# Reading mutations in a minibinder against ribosomal protein bS16

The target is small ribosomal subunit protein bS16 from Rickettsia felis.

Target sequence: MAVKIRLARGGAKKRPFYRVVVANATAPRDGDFLEKVGTYNPMLASDNSERVVLKKDRIEYWLGTGAKPTERVAKFIEQAGVTLPEKVKKEMEVKAKNRKVRPSKKEAKEA

Starting binder sequence: PLEDLSEAELQDLEAYIAIAEVHEEMREERREIGPPPKAAEYDADFEEIRRIYEARFPKYLPQ

Folding the sequences together gives this model.
């Protein structure tokens, strides 16, 4: 069973705030995530240390079990000084190629 | 980086850009994991945010 590390929207209307959560990849609507491992508040200045807060040891644990971060979360993990597993890097590169090479992504955006 | 904006305006613009990028990523995730239960609510909220920021920064935000 695949596990993802992804952002979950919180905060008030017009004031988005995001949690970094570990959750099952096959349960798109799961009332319970497995663990909250960080927060992201884009309203804070880029030099504010509270803008991105990660529980690095918990993230390393879940990465070690095979959990796969989304692209934005992967960026946060690397910026915090945590190395992504090679499998995760390769899978994200393949997904990026598929998005860019397929002109149908543009067509799928229709109106 | 942008010469004509105050530090507060730059922070607000950067915050909006970050929110928009996350919103786009979450919409792409819906193809793999399906929409969250509040997807329509989040989409409407983001559209309101976009309207507010495009009105504040018309020179710097497309559309």
């Amino acid at each position: 069973m695949a596990v993802k590390i992804r952002l979950a929207r919180g905060g008030a209307k017009k004031r988005p705030f995001y949690r970094v959560v570990v959750a099952n990849a096959t349960a798109p609507r799961d009332g319970d995530f497995l663990e909250k491992v960080g927060t992201y508040n884009p309203m804070l200045a880029s030099d504010n240390s509270e803008r991105v807060v990660l529980k690095k040891d918990r993230i390393e644990y879940w990465l070690g079990t095979g959990a796969k971060p989304t692209e934005r979360v992967a960026k946060f993990i690397e910026q915090a000084g945590v190395t992504l597993p090679e499998k995760v890097k390769k899978e994200m590169e393949v997904k990026a190629k598929n998005r860019k090479v397929r002109p149908s992504k543009k067509e799928a955006k229709e109106a | 980086p942008l010469e004509d904006l105050s530090e507060a305006e730059l922070q607000d613009l950067e915050a909006y850009i970050a929110i928009a990028e996350v919103h786009e990523e979450m919409r792409e995730e819906r193809r793999e994991i399906g929409p969250p239960p509040k997807a329509a609510e989040y989409d409407a909220d983001f559209e309101e945010i976009r309207r507010i920021y495009e009105a504040r920064f018309p020179k710097y935000l497309p559309q």

Every structure here is predicted, and every reported effect rests on a computed assessment of the interface rather than on measurement.

## Round 1: p.Val22Thr, p.Met26Leu, p.Arg30Tyr, p.Tyr42Glu

These mutations are computed to be neutral together, so the starting design remains the current lead. In the binder's first helix, Val22 rests against target Leu7, Tyr18 and Tyr40, whereas the more polar threonine keeps only Tyr18. Leucine at 26 holds target Leu7 and Tyr18 but lacks methionine's reach to Ala8 and Arg9. Binder Tyr30 only grazes target Arg6, and Glu42, in the second helix, still lies against target Arg9. A new salt bridge from binder Glu29 to target Arg6 may offset the lost packing.

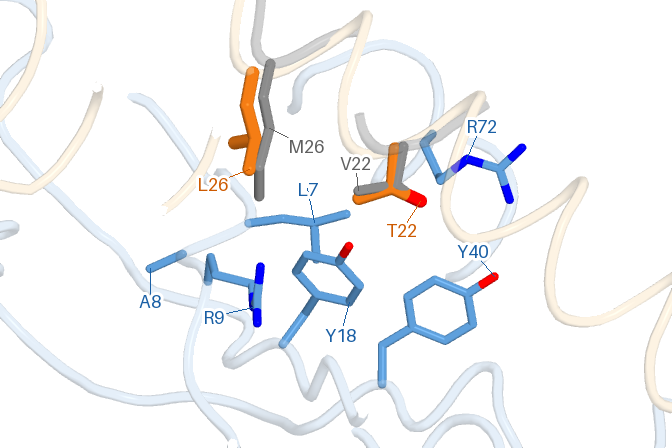
p.Met26Leu and p.Val22Thr, with old side chains in gray, new ones in orange, and target residues including Leu7, Tyr18 and Tyr40 in blue. Here and below, any dashes link polar atoms that lie close in one sampled model; only those that persist from model to model count as bonds in the text.

## Round 2: p.Val22Ile, p.Arg31Glu, p.Pro37Gln, p.Glu41Asp

This set is computed to be unfavorable and is dropped. Isoleucine at 22 keeps valine's partners, while binder positions 31 and 41 stay off the interface. Glutamine at 37 trades proline's contact with target Arg29 for Pro28, and packing on target Ala8 and Ala45 disappears elsewhere. These modest changes do not single out a cause.

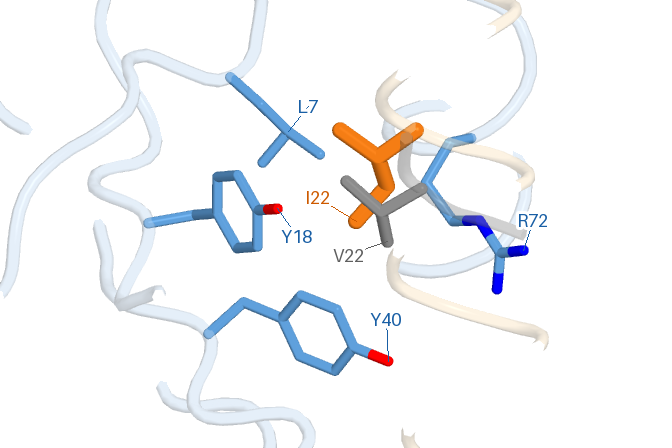
p.Val22Ile beside target Leu7, Tyr18, Tyr40 and Arg72.

## Round 3: p.Ala15Leu, p.Glu21Met, p.Glu29Trp, p.Ile49Trp

The combination is computed to be unfavorable, leaving the current lead in place. The variant cannot be placed reliably on the target, so only the old contacts offer clues. Methionine cannot reproduce binder Glu21's salt bridge to target Arg72, and larger side chains at 15 and 49 might crowd target Met43, Lys14 and Pro16.

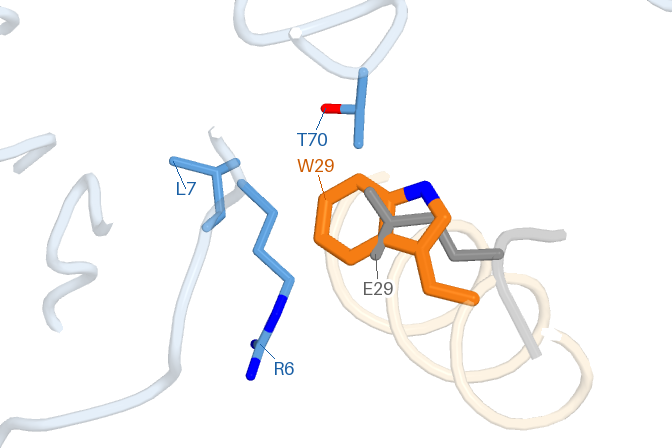
p.Glu29Trp with target Arg6, Leu7 and Thr70.

## Round 4: p.Glu14Ser, p.Glu25Asn

The pair is computed to be neutral and is not kept. Binder Glu14 is peripheral, but Glu25 hydrogen-bonds to the backbone of target Glu71 and Arg72, close to Glu71's negative charge. Uncharged asparagine bonds to target Arg99 instead. Relief from repulsion may balance the lost bonds and the reduced packing on target Leu7 and Ala8.

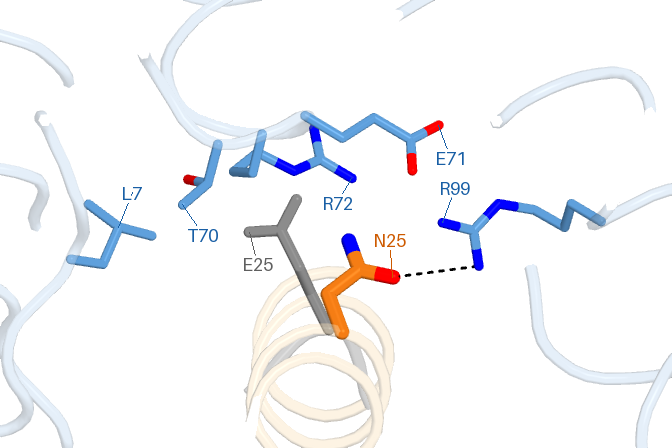
p.Glu25Asn with target Glu71, Arg72 and Arg99.

## Round 5: p.Gln11Asn, p.Val22Thr

Here too the effect is computed to be neutral, and the current lead stands. Shortening binder residue 11 removes its contact with target Ala45. Threonine at 22 gives up target Leu7 and Tyr40 but keeps Tyr18 and hydrogen-bonds to Arg72, suggesting that this site accepts a small polar group.

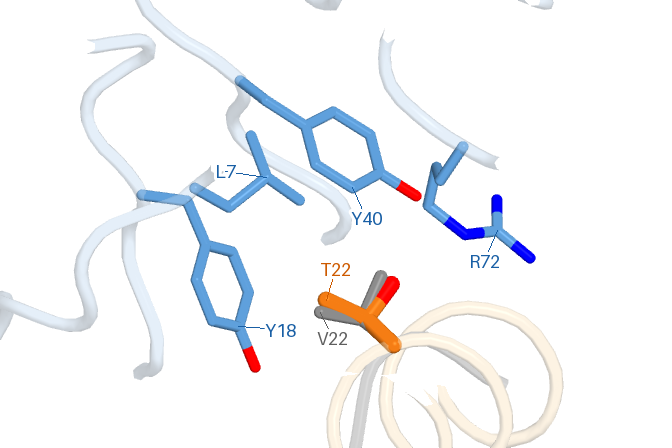
p.Val22Thr among target Leu7, Tyr18, Tyr40 and Arg72.

## Round 6: p.Val22Thr, p.Glu25Asp, p.Met26Leu, p.Tyr42Glu

This set is computed to be slightly favorable and becomes the current lead. Binder Thr22 lies against target Tyr18 and Arg72, binder Leu26 against target Leu7 and Tyr18, and binder Glu42 against target Arg9.

The only difference from round 1 is p.Glu25Asp, which isolates its effect in this background. Aspartate, one methylene shorter than glutamate, forms a salt bridge with target Arg72. That pairing probably explains the small gain, since escaping the charge of target Glu71 brings no net benefit in rounds 1 and 4.

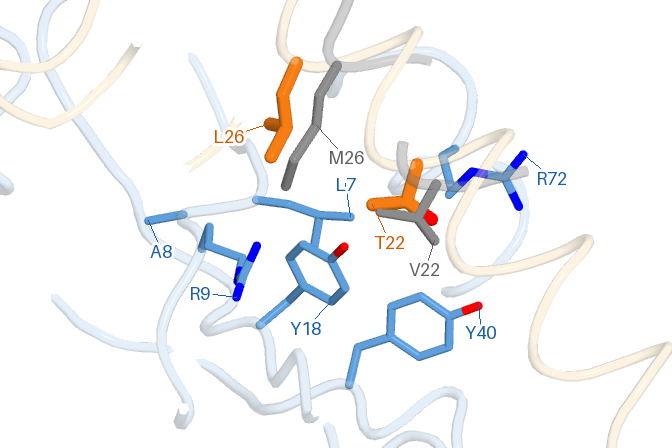
p.Met26Leu and p.Val22Thr with target Leu7, Arg9, Tyr18 and Arg72.

## Round 7: p.Arg30Tyr, p.Ile33Glu, p.Pro36Ser, p.Ile52Glu

Together these are computed to be favorable, and all are carried forward. Binder Arg30 has no lasting partner, whereas tyrosine settles against target Arg6, Pro28 and Arg29 and hydrogen-bonds to Arg6 and the Leu7 backbone. Its ring offers a flat packing surface without bringing another positive charge among the arginines. The same tyrosine does little in round 1, so its neighbors seem to matter.

Glutamate at 33 leaves target Arg6 and Ala25 for Pro28 and a salt bridge with Arg29, despite the nearby negative charge of target Asp30. Glutamate at 52 adds a salt bridge to its packing on target Lys14, while binder Ser36, in the loop, has no partner. Matching acids to these basic target loops plausibly helps, though no mutation can be credited alone.

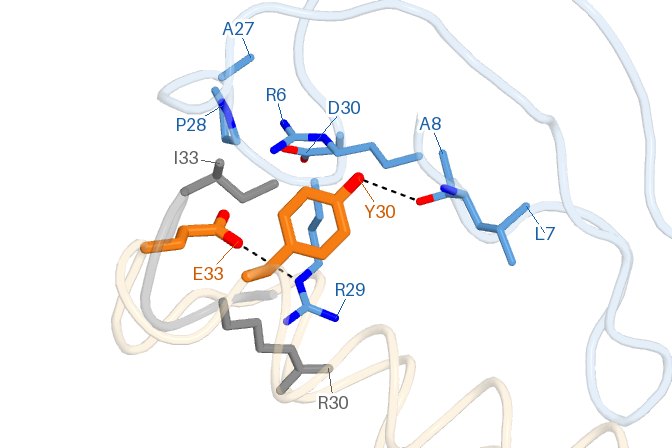
p.Ile33Glu and p.Arg30Tyr near target Arg6, Pro28, Arg29 and Asp30, with the old binder laid onto the new pose.

## Round 8: p.Glu33Thr, p.Lys38Asp, p.Glu48Asp, p.Ile49Tyr

The result is computed to be strongly unfavorable and is discarded. Threonine at 33 loses the salt bridge to target Arg29, and aspartate at 38 replaces a positive charge with a negative one beside target Asp30. The shorter acid at 48 slips off target Lys14, while tyrosine at 49 keeps isoleucine's partners. Poorer charge matching is a reasonable explanation.

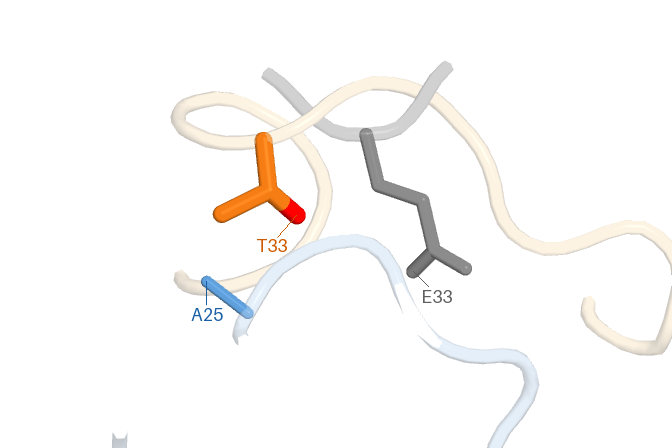
p.Glu33Thr near target Ala25, with the old binder superimposed on the new pose.

## Round 9: p.Leu2Pro, p.Ile49Leu

This pair is computed to be favorable and joins the current lead. Binder position 2 stays clear of the target before and after. At 49, leucine keeps target Lys14 but releases Pro16. Nearby, binder Asp45 gains packing on target Lys14, and binder Glu48 gains a salt bridge to target Lys13.

Leucine branches farther from the backbone than isoleucine and generally suits helices better, so it may help seat the second helix against these lysines. An indirect contribution from the proline cannot be excluded.

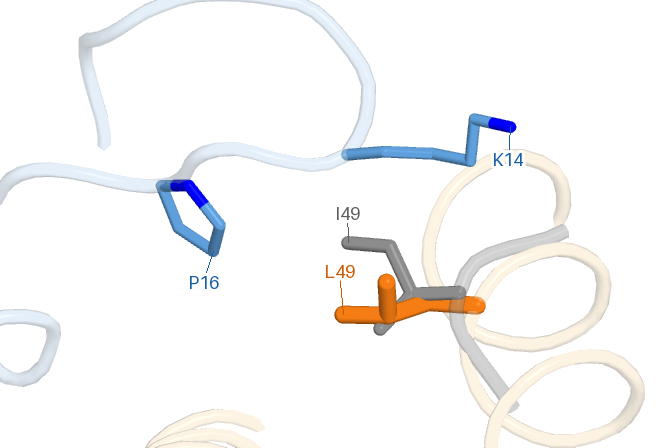
p.Ile49Leu beside target Lys14 and Pro16.

## Round 10: p.Gln11Leu, p.Ala15Trp, p.Tyr30Gln, p.Ala39Asp

These changes are computed to be strongly unfavorable, and none is kept. Tryptophan at 15 extends packing from target Met43 to Lys14 and Pro42, and aspartate at 39 pairs with target Arg29. However, leucine at 11 loses target Ala45, and glutamine at 30 abandons tyrosine's network. Salt bridges to target Lys4 and Arg72 also vanish, so the losses apparently outweigh the additions.

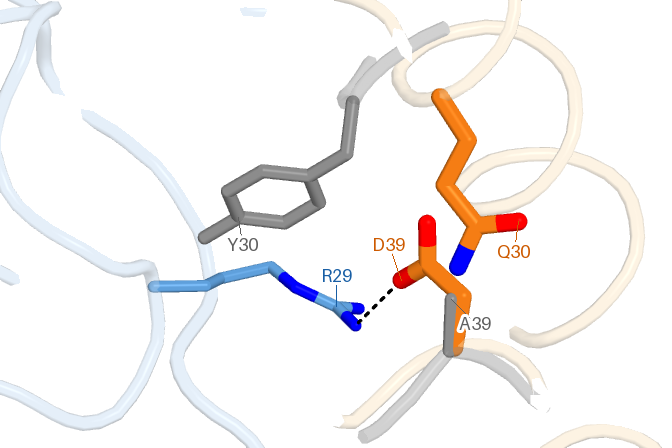
p.Tyr30Gln and p.Ala39Asp near target Arg29, with the old binder overlaid on the new pose.

## Round 11: p.Ile19Asn, p.Glu21Lys, p.Tyr30Ser, p.Glu42Trp

Computed to be strongly unfavorable, this set is also rejected. Lysine at 21 turns attraction to target Arg72 into likely repulsion. Serine at 30 only skims target Arg29, and tryptophan at 42 forfeits a salt bridge to that residue. Asparagine at 19 retains its packing and adds a hydrogen bond to target Tyr18, seemingly too little to compensate.

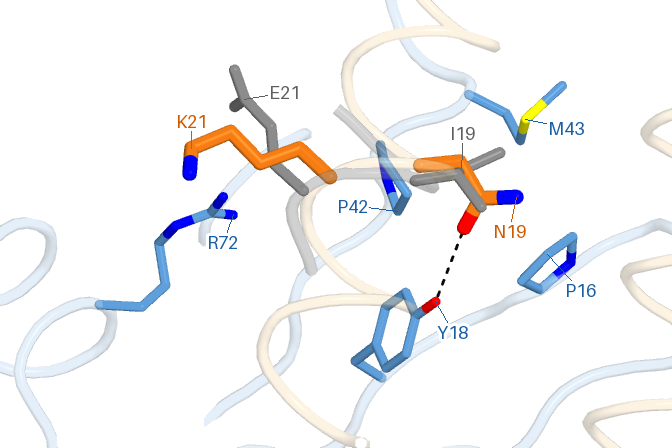
p.Ile19Asn and p.Glu21Lys with target Pro16, Tyr18, Pro42 and Arg72.

## Round 12: p.Ile19Leu, p.Thr22Met

The two mutations are computed to be strongly unfavorable, so the current lead holds. Both keep their old partners, with leucine adding target Tyr18 and methionine adding target Leu7. Farther along the helix, however, binder Leu26, Glu29 and Tyr30 lose target Leu7, Lys4 and Pro28, respectively. The reshaped side chains may improve their own packing at their neighbors' expense.

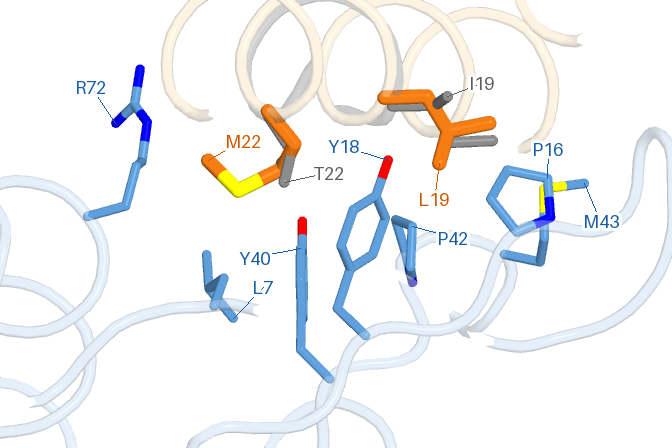
p.Thr22Met and p.Ile19Leu among target Leu7, Pro16, Tyr18 and Tyr40.

## Round 13: p.Glu33Leu, p.Lys38Arg

This variant is computed to be unfavorable and is set aside. Binder Glu33 engages target Arg29 through packing, a salt bridge and a backbone hydrogen bond, whereas nonpolar leucine merely brushes the surface. Arginine at 38 retains target Asp30 but also leaves Arg29. A looser hold on this target loop is the likely cost.

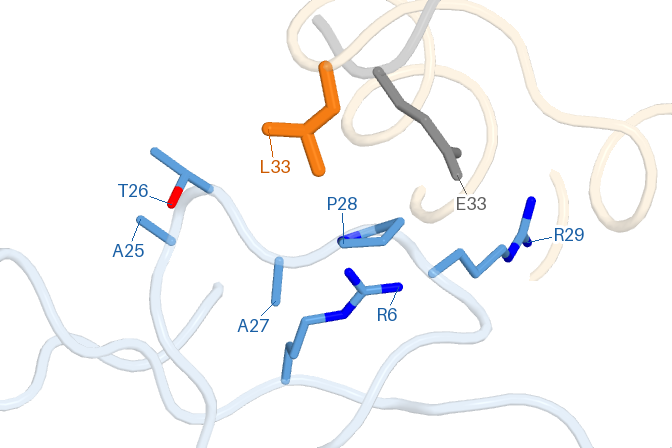
p.Glu33Leu near target Arg6 and the stretch from Ala25 to Arg29.

## Round 14: p.Gln11Asn, p.Ala15Asp, p.Glu21Met, p.Asp45Ile

The effect is computed to be strongly unfavorable, and nothing is carried forward. No dependable arrangement of the complex emerges, which makes any explanation tentative. The mutations at 21 and 45 remove acids that pair with target Arg72 and Arg9, while aspartate at 15 puts a charge where alanine meets the target's hydrophobic Met43.

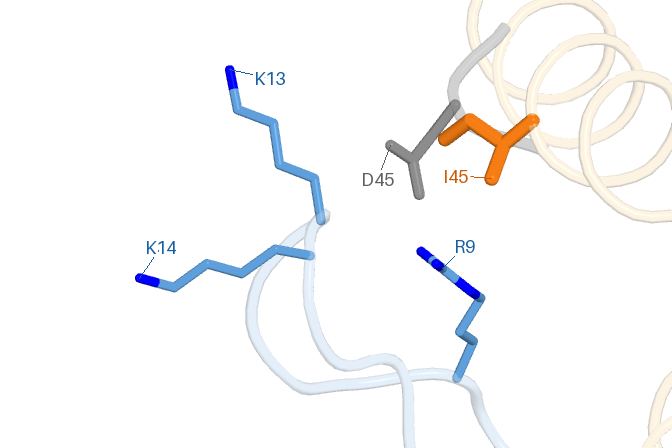
p.Asp45Ile with target Arg9, Lys13 and Lys14.

## Round 15: p.Ala18Pro, p.Thr22Val, p.Leu26Met, p.Leu49Ile

This combination is computed to be unfavorable and is not adopted. Binder positions 22, 26 and 49 revert to their starting residues, recovering contacts with target Leu7, Ala8 and Pro16, respectively. Proline at 18 meets target Pro42 but lacks the backbone hydrogen that a helix normally uses. Helix strain could contribute, as could the reversions or the reduced packing on target Arg29 and Lys14.

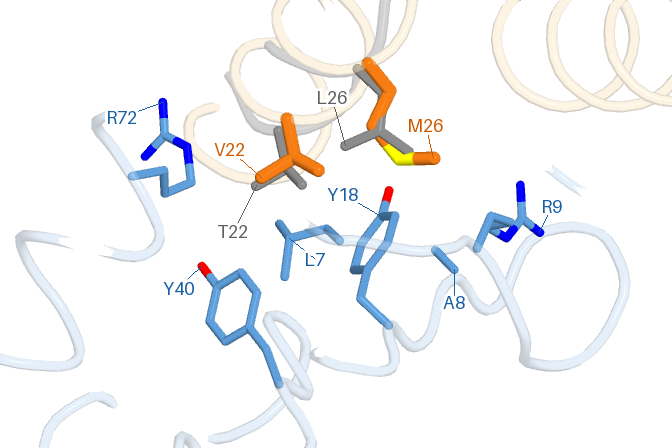
p.Leu26Met and p.Thr22Val with target Leu7, Ala8, Tyr18 and Arg72.

## Round 16: p.Thr22Gln, p.Glu33Val, p.Asp45Trp, p.Leu49Trp

These substitutions are computed to be strongly unfavorable and are dropped. The binder's placement is too uncertain to read new contacts. Valine at 33 and tryptophan at 45 cannot preserve the salt bridges to target Arg29 and Arg9, and the added bulk may fit poorly around target Lys14 and Tyr18.

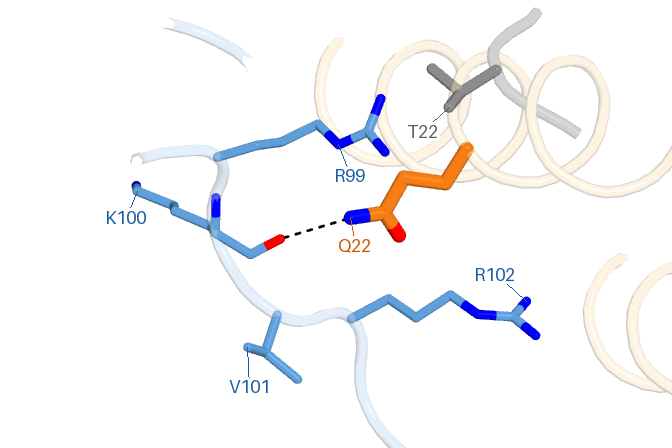
p.Thr22Gln with target Arg99, Lys100, Val101 and Arg102, with the old binder laid onto the new pose.

## Round 17: p.Ala15Val, p.Ile19Met, p.Tyr30Trp, p.Asp45Glu

The set is computed to be strongly unfavorable, leaving the current lead unchanged. The binder shifts, with valine at 15 gaining target Pro16 and methionine at 19 losing target Pro42. Neither tryptophan at 30 nor glutamate at 45 finds a stable partner. Keeping an aromatic ring and a negative charge may be insufficient where shape and reach also matter.

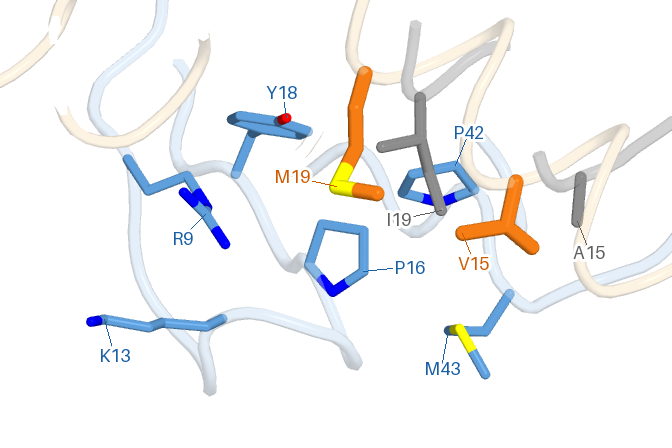
p.Ile19Met and p.Ala15Val with target Pro16, Tyr18, Pro42 and Met43.

## Round 18: p.Leu13Phe, p.Ala18Arg, p.Glu29Asp, p.Tyr30Arg

This variant is computed to be strongly unfavorable and is rejected. Binder position 13 remains off the interface. In an altered pose, arginine at 18 hydrogen-bonds to target Ser46 and the backbone of Pro42 and Leu44, but approaches positively charged Arg51. Aspartate at 29 swaps salt bridges with target Lys4 and Arg6 for Lys95, and arginine at 30 loses tyrosine's network. Disengaging from target Arg6 probably contributes.

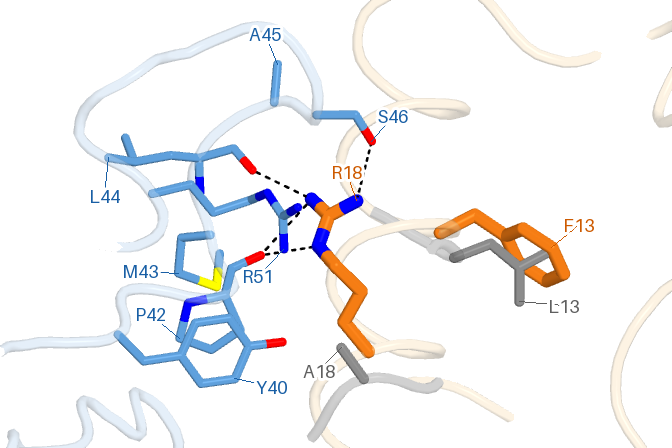
p.Ala18Arg and p.Leu13Phe with target Pro42, Leu44, Ser46 and Arg51.

## Round 19: p.Ala15Leu, p.Glu21Trp, p.Glu29Gln, p.Lys38His

Taken together, the mutations are computed to be strongly unfavorable and are not kept. The binder moves, leucine at 15 adds target Pro42, and histidine at 38 hardly reaches target Asp30. Tryptophan at 21 and glutamine at 29 still touch target Arg72 and Arg6, respectively, but cannot form salt bridges. Packing seems a poor substitute for charge pairing here.

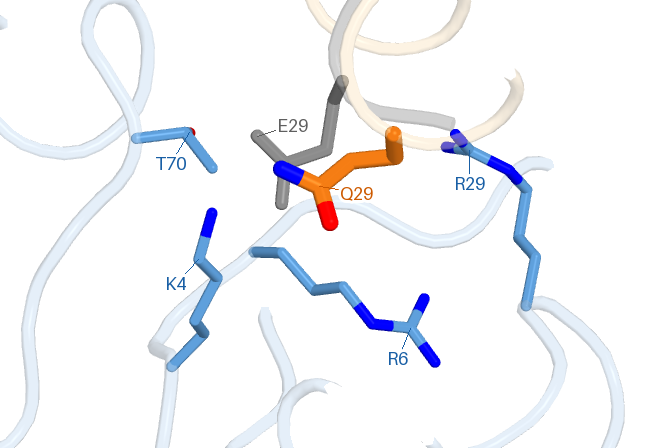
p.Glu29Gln with target Lys4, Arg6, Arg29 and Thr70.

## The resulting design and what bS16 asks of a binder

The overall best is the round 9 design, which carries the mutations of rounds 6, 7 and 9. It is computed to be far more favorable than the start, although its predicted interface is only moderately confident.

Final binder sequence: PPEDLSEAELQDLEAYIAIAETHEDLREEYREEGPSPKAAEEDADFEELRREYEARFPKYLPQ

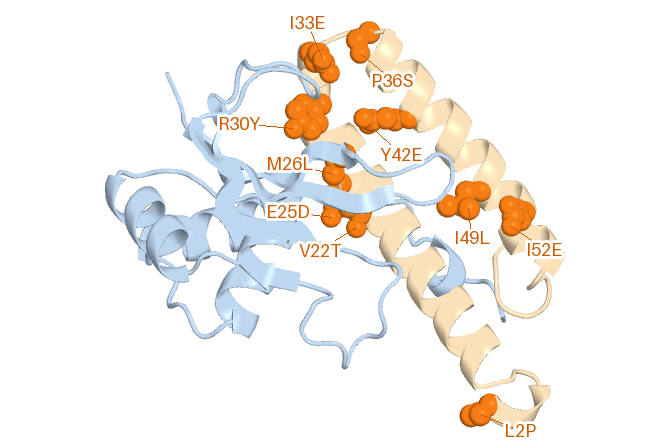
The whole final complex, with the target in pale blue, the binder in pale orange and side chains that differ from the start as orange spheres.

The predictions favor an acidic binder face that meets the target's lysines and arginines. On the binder's first helix, Glu21 and Asp25 pair with target Arg72, Glu29 with target Lys4 and Arg6, and Glu33 with target Arg29. On the second, Glu42 also pairs with target Arg29, while binder Asp45, Glu48 and Glu52 cover target Arg9, Lys13 and Lys14. Length appears to count as well as charge, most clearly in the slight preference for aspartate at 25.

Between these charges, the predictions favor modestly sized side chains. Binder Ala15 and Ile19 cover target Met43, Pro16 and Pro42, binder Thr22 and Leu26 meet target Tyr18, and binder Leu49 rests on target Lys14. Position 30 suits tyrosine, which combines packing and hydrogen bonding around target Arg6; every set that replaces it is computed to be strongly unfavorable.

The predictions argue against removing the acids at binder positions 21, 29, 33 and 45, enlarging residues 15 and 22, putting aromatic bulk at 49, or reversing the charge at 21 or 38. Because the mutations come in groups, most of these preferences are inferred from recurring patterns and remain untested individually.